Side-chain choices in an antibody against a DUF2288 protein

An aspartate in a loop of the target, ringed by arginines from the antibody, was the most distinctive residue of the modelled site. Nearby lay a lysine and a patch of aliphatic side chains. The target was a DUF2288 domain-containing protein from Polyangiaceae, and the binder was an antibody Fv. All structures and effects on binding described here were computed, and none was measured in a laboratory.

Target sequence: MREQLAKTLGEVFWTDLRAHAVRDGVILVAADLDLLDVGEAIAANDAAKVQAWIAAGKLTKPTAEDLARWPLQLDLRFLSLVVAPFVLVRRPASPPPS

Starting design: VH: QVQLQESGPGLVKPSQTLSLTCSFSGFPNPNDWDIIGWIRQPSGKGLEWLAHIRLDGRTRYNPSLKSRLTISKDTSKNQVSLKITSVTAADTAVYFCAHTLYYSAYFDYWGQGTLVTVSS VL: DIQMTQSTSSLSASVGDRVTITCRASQSIDNFLNWYQQKPGKAVKLLIYYTSNLYSGVPSRFSGSGSGTDYTLTISSLQQEDFATYFCQQMYDYPYTFGQGTKLEIK

Predicted starting complex, target first:
């Protein structure tokens, strides 16, 4: 399981995530969590781990602000992991001030 | 212990608004990741997904019915409501509410359904 | 919309039989396929999610398989309580859609 999930780990642009976001398939993961650890828990239906991360604010959903902003940030990269039918995404770092 | 229960008017006249309520209870830690949906079944026919609402407020509607549907929630009462405007005989069906989670792709708990008949 | 087709609307079988129910999607749904059981007057029950995962509390005689557009539900040894209507459902894309159902009746 972990090995198969790891094959989908990589950086993508918003254009690669847009369809997943439209169908509510994007899950944002806090920077201090390993995407593969979270992916395994979701794939295994480990409700206790997933709910604990939700309660701690470590798993979130894209906000309306995120969905309005990200399409306009054409160079923004997202570290992502596919856990079908979902995509786990590390919230991107804020761009440096221009 | 998870329970969903639909309530509705039973009988509605054509052109009126159909209002349905889903009461839900028994979730260990209900939160903004819970989703309640509405699915209907006309007599002798298949199931049709109508709408759902995430408990964070975001809604989705079946495009074929979107102009007539409104889904809403009342978190203080653990209720989700569906309104269907301008009903016709085609809206006669058993109406179910069902639960899913944002990170799940299946409806794990369903109510028993409530029959709504649209007749003069 | 993604159409889900269960080509058999009614199936007769005896207790102890192996039964297979099929479901076809109008396009690839990448295994986002669930199976539900419906009995009159009862809440619908989830049996199988994501093609082949057995939901908690569902007897092991139920199994699912398939990929792409073609999916199956199998009951390995039919029991009296298994006479019901079975629906497949895709959750690949909105709107979510169901098969028309296969009613399993006593022979």
């Amino acid at each position: 399981m972990r090995e198969q999930l790891a094959k989908t780990l990589g950086e993508v642009f918003w254009t690669d995530l847009r369809a997943h976001a439209v169908r509510d398939g994007v899950i944002l993961v806090a920077a201090d969590l390993d995407l593969l650890d979270v992916g395994e828990a979701i794939a295994a239906n480990d409700a206790a781990k997933v709910q604990a991360w939700i309660a701690a604010g470590k798993l979130t959903k894209p906000t309306a602000e995120d969905l309005a902003r990200w399409p306009l940030q054409l160079d923004l990269r997202f570290l992502s992991l596919v856990v079908a039918p979902f995509v786990l995404v590390r919230r991107p770092a804020s761009p440096p001030p221009s | 212990q998870v329970q969903l229960q639909e309530s509705g008017p039973g009988l509605v006249k054509p052109s009126q608004t159909l209002s349905l309520t889903c009461s839900f209870s028994g979730f260990p830690n209900p939160n903004d990741w819970d989703i309640i949906g509405w699915i209907r079944q006309p007599s002798g026919k298949g199931l049709e997904w109508l709408a759902h609402i995430r408990l964070d407020g975001r809604t989705r509607y079946n495009p074929s019915l979107k102009s007539r549907l409104t889904i809403s929630k009342d978190t203080s009462k653990n209720q989700v409501s569906l309104k269907i405007t301008s009903v016709t005989a085609a809206d006669t069906a058993v109406y179910f509410c069902a639960h899913t989670l944002y990170y799940s792709a299946y409806f794990d708990y369903w109510g028993q359904g409530t029959l709504v008949t649209v007749s003069s | 919309d993604i159409q889900m087709t269960q080509s058999t609307s009614s199936l007769s079988a005896s207790v102890g039989d192996r039964v297979t129910i099929t479901c076809r999607a109008s396009q690839s749904i990448d295994n986002f396929l669930n199976w539900y059981q419906q009995k009159p007057g009862k809440a619908v029950k989830l049996l199988i999610y994501y093609t082949s995962n057995l939901y908690s509390g569902v007897p092991s005689r139920f199994s699912g398989s398939g990929s792409g557009t073609d999916y199956t539900l199998t009951i390995s040894s039919l029991q009296q309580e298994d006479f019901a209507t079975y629906f497949c459902q895709q959750m690949y894309d909105y709107p979510y859609t169901f098969g028309q159902g296969t009613k399993l009746e006593i022979k």

Residues are numbered sequentially along each chain, without an antibody numbering scheme. Each design added one mutation to the working design, meaning the best so far, and was compared with it.

For heavy-chain Tyr102Trp, the predicted change in binding was a large decrease. The tyrosine, in CDR-H3, had rested against target Asp24, Val26, Ile27 and Lys61 and hydrogen-bonded to the Val26 backbone. With tryptophan, the complex could not be modelled reliably. The larger ring, which lacks the hydroxyl, probably could not reproduce that fit.

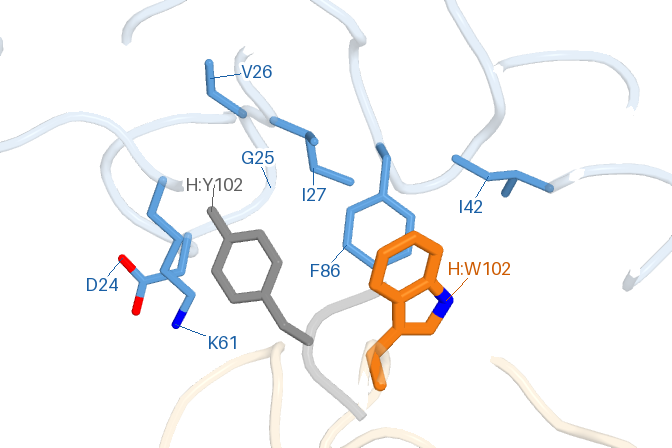
Heavy-chain Tyr102Trp, with the old side chain in gray, the new one in orange and target residues, including Asp24, Val26, Ile27 and Lys61, in blue. Only one of the repeated predictions is pictured each time, with dashes for its possible hydrogen bonds; a bond that most other predictions lack is treated as absent in the text.

Heavy-chain Asp56Glu amounted to a severe downgrade in predicted binding. This CDR-H2 aspartate had formed a salt bridge with target Lys61, whereas the glutamate design had no dependable placement on the target. Since the charge was unchanged, the extra methylene group may have put the carboxylate out of position.

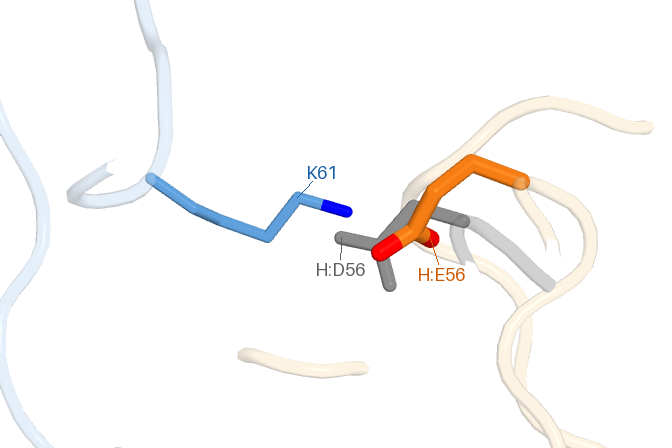
Heavy-chain Asp56Glu beside target Lys61.

The heavy-chain Asp32Trp mutation appeared to hurt computed binding badly. The aspartate, in CDR-H1, had made a backbone hydrogen bond to target Lys61, and the mutant gave no trustworthy complex. A backbone bond does not require a particular side chain, so the likelier causes were added bulk or the loss of negative charge near the lysine.

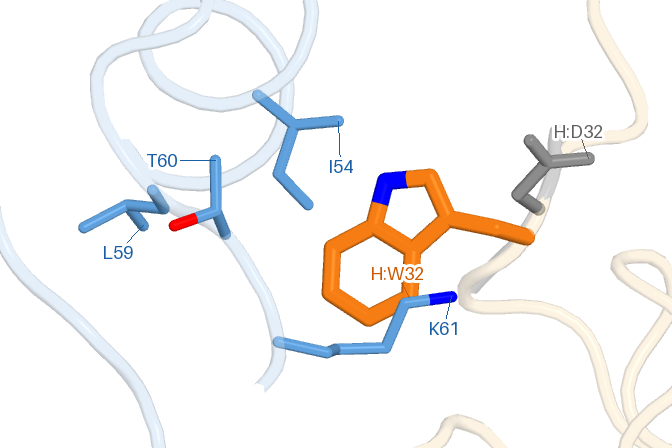
Heavy-chain Asp32Trp laid onto the earlier design's pose, with target Ile54, Leu59, Thr60 and Lys61.

Relative to the working design, heavy-chain Arg58Ser made the predicted interaction weaker. The arginine had reached from CDR-H2 to form a salt bridge with target Asp24, but serine kept no consistent contact. Short and uncharged, it presumably could neither span the gap nor attract the carboxylate. The starting sequence remained the working design.

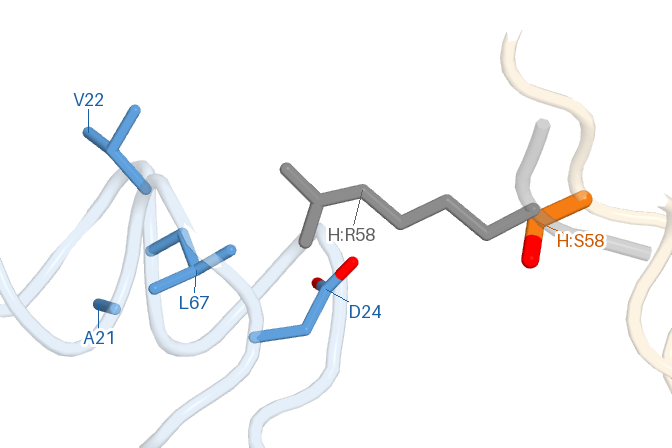
Heavy-chain Arg58Ser near target Ala21, Val22 and Asp24.

In the heavy-chain Tyr106Phe mutant, predicted binding was enhanced. The CDR-H3 tyrosine had hydrogen-bonded to target Asn45, which phenylalanine only grazed. These contacts did not explain the gain, although a hydroxyl can cost more to strip of water than its hydrogen bond repays. The mutation was carried forward.

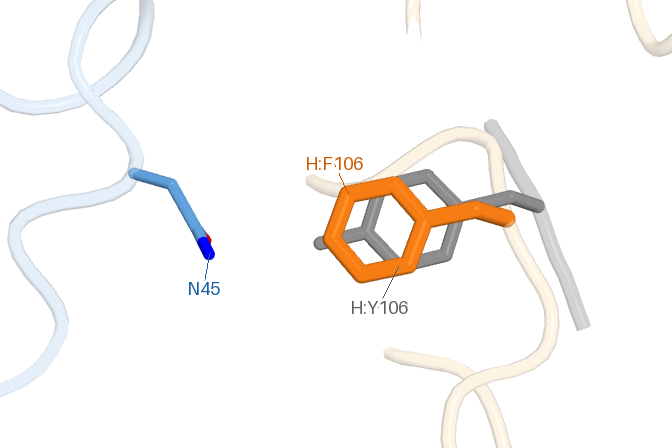
Heavy-chain Tyr106Phe beside target Asn45.

Against this new working design, heavy-chain Tyr103Phe was predicted to bind far more weakly. The tyrosine, also in CDR-H3, had lain against Val50 and Ile54 on a target helix and hydrogen-bonded to Gln51. The phenylalanine design yielded no reliable binding arrangement. Because only the hydroxyl had been removed, its bond to Gln51 probably mattered in a way that the bond from heavy-chain position 106 had not.

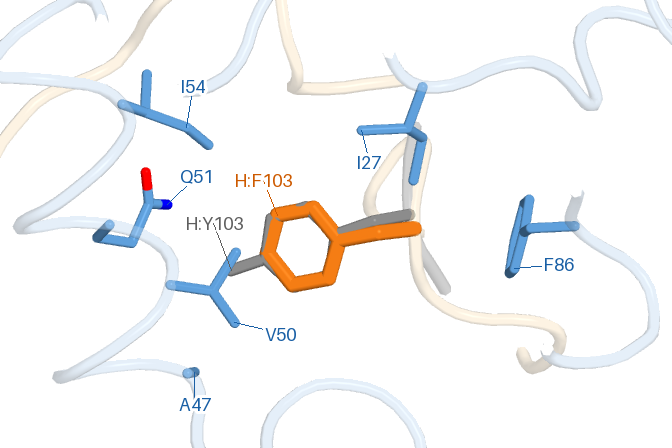
Heavy-chain Tyr103Phe among target residues including Val50, Gln51 and Ile54.

The computed effect of heavy-chain Tyr102Pro was a steep fall in binding. In place of the tyrosine's packing on target Asp24, Val26, Ile27 and Lys61 and its bond to the Val26 backbone, there was no credible interface to examine. Proline removes both the aromatic ring and the hydroxyl, and it may also have distorted CDR-H3.

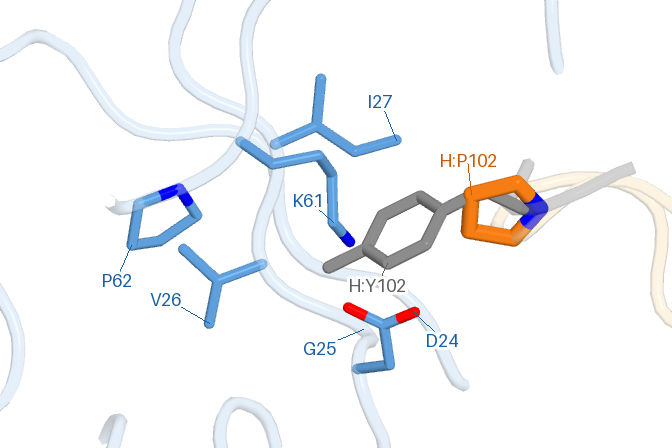
Heavy-chain Tyr102Pro with target Asp24, Val26, Ile27 and Lys61.

Heavy-chain Asn31Ser counted as a downgrade to modelled binding. The CDR-H1 asparagine had hydrogen-bonded to target Gln51, while serine made no lasting contact. Serine can form hydrogen bonds too, but it was probably too short to reach this partner.

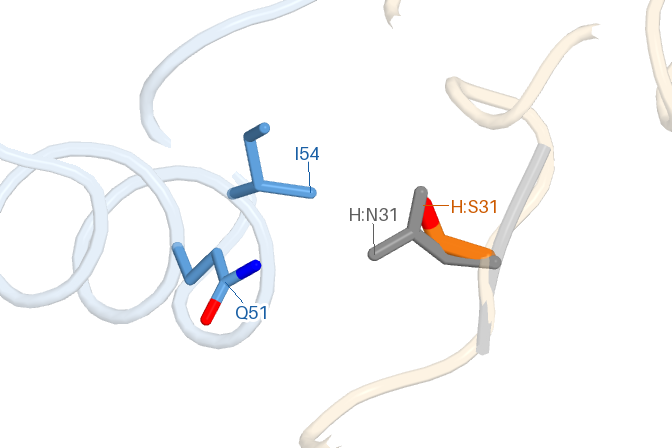
Heavy-chain Asn31Ser near target Gln51 and Ile54.

The heavy-chain Ser104Phe mutation seemed to harm predicted binding. This CDR-H3 serine had only brushed target Asn45 and Phe86, and phenylalanine settled against Asn45. The closer contact brought no benefit, perhaps because a large nonpolar ring was a poor match for a polar amide in a confined space.

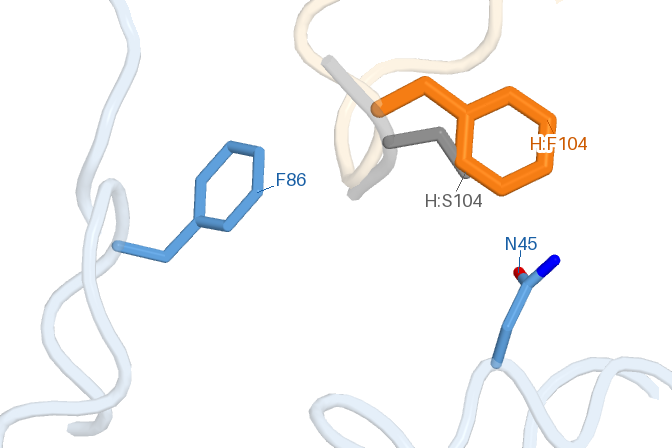
Heavy-chain Ser104Phe with target Asn45 and Phe86.

Compared with the working design, heavy-chain Ser104Asp weakened the computed interaction. Like serine, aspartate made only glancing contact with target Asn45 and Phe86. Elsewhere, heavy-chain Phe106 gained packing against Asn45, and light-chain Tyr50 lost its packing against target Pro85. Taken together, the ring and the charge suggested that this position suited a small, neutral residue, and serine stayed.

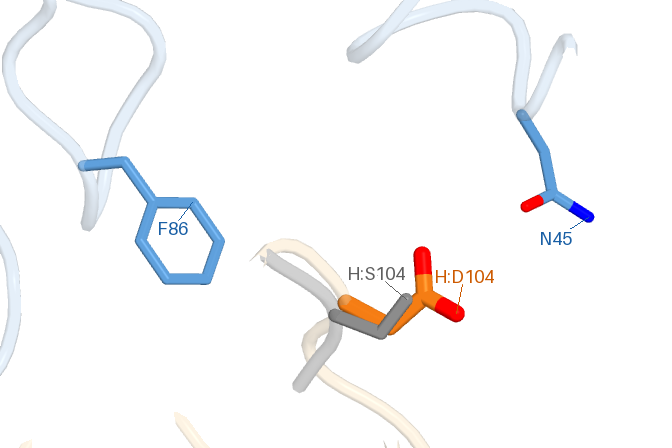
Heavy-chain Ser104Asp with target Asn45 and Phe86.

The light-chain Thr51Ala mutant showed improved binding in the prediction. Neither threonine nor alanine at this CDR-L2 position touched the target consistently, so the contacts offered no explanation. An indirect effect on loop shape was possible. The mutation joined heavy-chain Tyr106Phe in the working design.

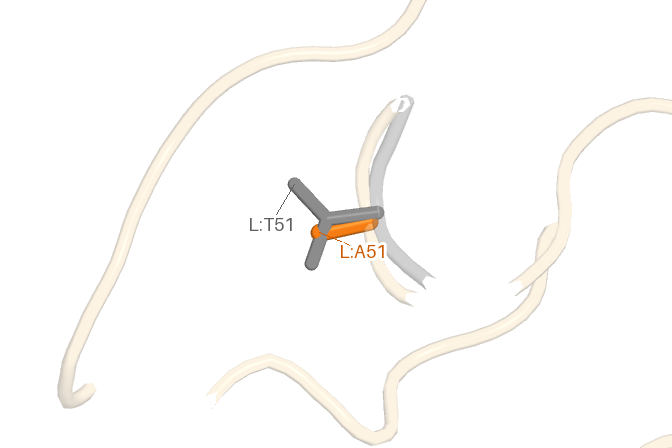
Light-chain Thr51Ala, with no target residue close enough to be drawn.

Set against that working design, light-chain Tyr94Glu was weaker in predicted binding. The CDR-L3 tyrosine had leaned on target Arg23 and hydrogen-bonded to Asp24, whereas glutamate held no stable contact. Heavy-chain Arg58 gained packing against Asp24, but heavy-chain Arg60 lost both its salt bridge to that residue and its hydrogen bond to the target Val22 backbone. Although glutamate might have seemed a natural partner for Arg23, a negative charge so near Asp24 may have unsettled the surrounding network.

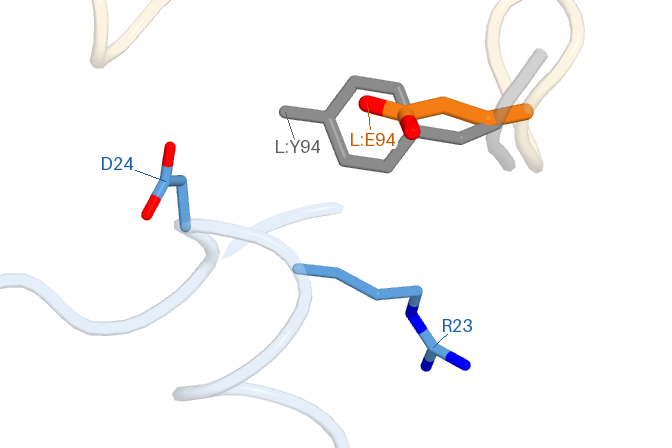
Light-chain Tyr94Glu beside target Arg23 and Asp24.

When heavy-chain Tyr102Trp was tried in the updated working design, the predicted change was again a large decrease in binding. Tyrosine had kept its packing and its bond to the target Val26 backbone, and tryptophan once more gave no dependable complex. The repetition suggested a local misfit that the mutations elsewhere had not relieved.

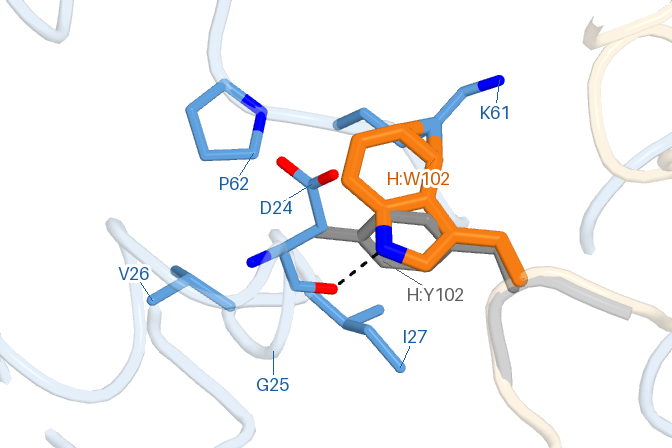
Heavy-chain Tyr102Trp with target Asp24, Val26, Ile27, Lys61 and Pro62.

Light-chain Tyr49His represented a major downgrade in expected binding. This framework tyrosine had lightly touched target Ala44 and Asn45. Histidine made no persistent contact, although light-chain Tyr50 gained packing against target Ala84. Such small changes did not account for so large a loss, and the tyrosine may also have supported the neighboring antibody loops.

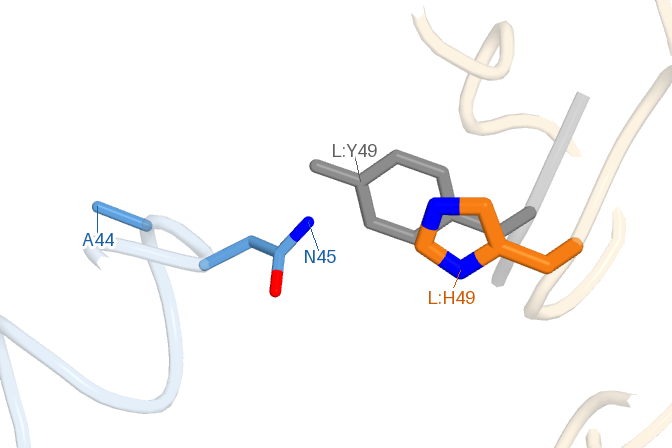
Light-chain Tyr49His near target Ala44 and Asn45.

The light-chain Phe32Val mutation appeared to help predicted binding greatly. In CDR-L1, valine packed against target Ala84 and Pro85, as phenylalanine had. Elsewhere, heavy-chain Ala105 gained packing against target Pro85 and Phe86, and heavy-chain Asn29 against target Gln51, while light-chain Tyr94 lost its hydrogen bond to target Asp24. The smaller side chain may have preserved the nonpolar contact while letting the heavy chain sit closer. The mutation was kept.

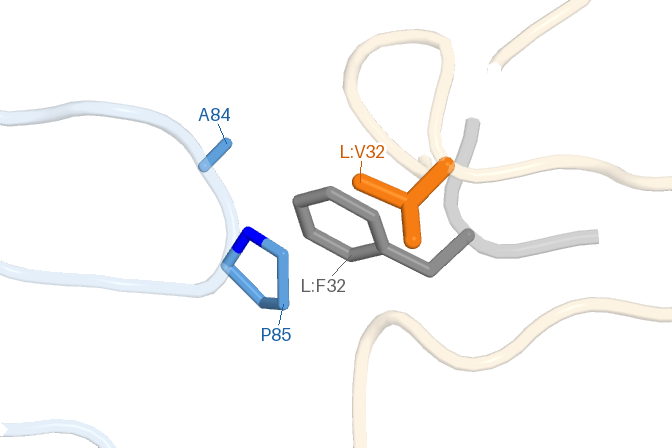
Light-chain Phe32Val beside target Ala84 and Pro85.

The best design overall thus combined heavy-chain Tyr106Phe with light-chain Thr51Ala and Phe32Val. It ranked far above the start in predicted binding, and its interface was modelled with confidence.

Final design: VH: QVQLQESGPGLVKPSQTLSLTCSFSGFPNPNDWDIIGWIRQPSGKGLEWLAHIRLDGRTRYNPSLKSRLTISKDTSKNQVSLKITSVTAADTAVYFCAHTLYYSAFFDYWGQGTLVTVSS VL: DIQMTQSTSSLSASVGDRVTITCRASQSIDNVLNWYQQKPGKAVKLLIYYASNLYSGVPSRFSGSGSGTDYTLTISSLQQEDFATYFCQQMYDYPYTFGQGTKLEIK

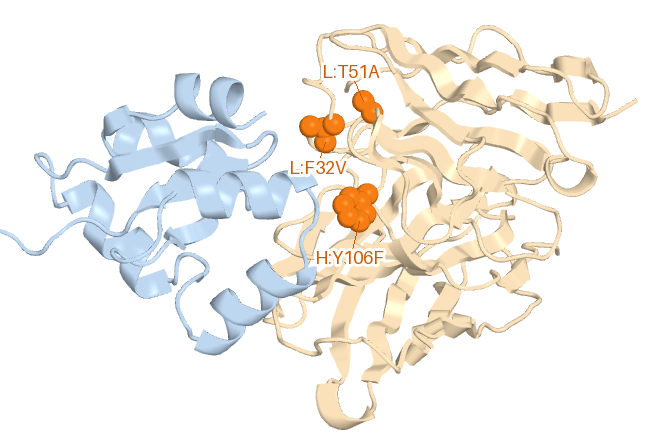
The whole final complex, with the target in pale blue, the binder in pale orange and the side chains that differ from the start as orange spheres.

Against this target, the predictions favored complementary charges around Asp24 and Lys61. Heavy-chain Arg54, Arg58 and Arg60 formed salt bridges with the aspartate, and heavy-chain Asp32 and Asp56 with the lysine. They also favored tyrosine at heavy-chain positions 102 and 103, where ring packing came with hydrogen bonds to the target backbone and to Gln51, and an asparagine at heavy-chain position 31 that could reach the same glutamine. Heavy-chain Trp33 covered target Ile54, Leu59, Thr60 and Lys61, although it was never varied. Tyrosine was preferred at light-chain position 94, against target Arg23, and at light-chain position 49, which in the final model hydrogen-bonded to the target Ala44 backbone.

Near target Ala84, Pro85 and Phe86, the best model placed compact nonpolar residues, light-chain Val32 and heavy-chain Ala105. Beside target Asn45, the predictions favored phenylalanine at heavy-chain position 106 and serine at 104, and away from the interface they favored alanine at light-chain position 51. They disfavored added bulk at heavy-chain positions 32, 102 and 104, proline at 102, a longer acid at 56, and new negative charge at heavy-chain 104 or light-chain 94. They likewise weighed against trimming the polar groups that reached target Asp24 and Gln51.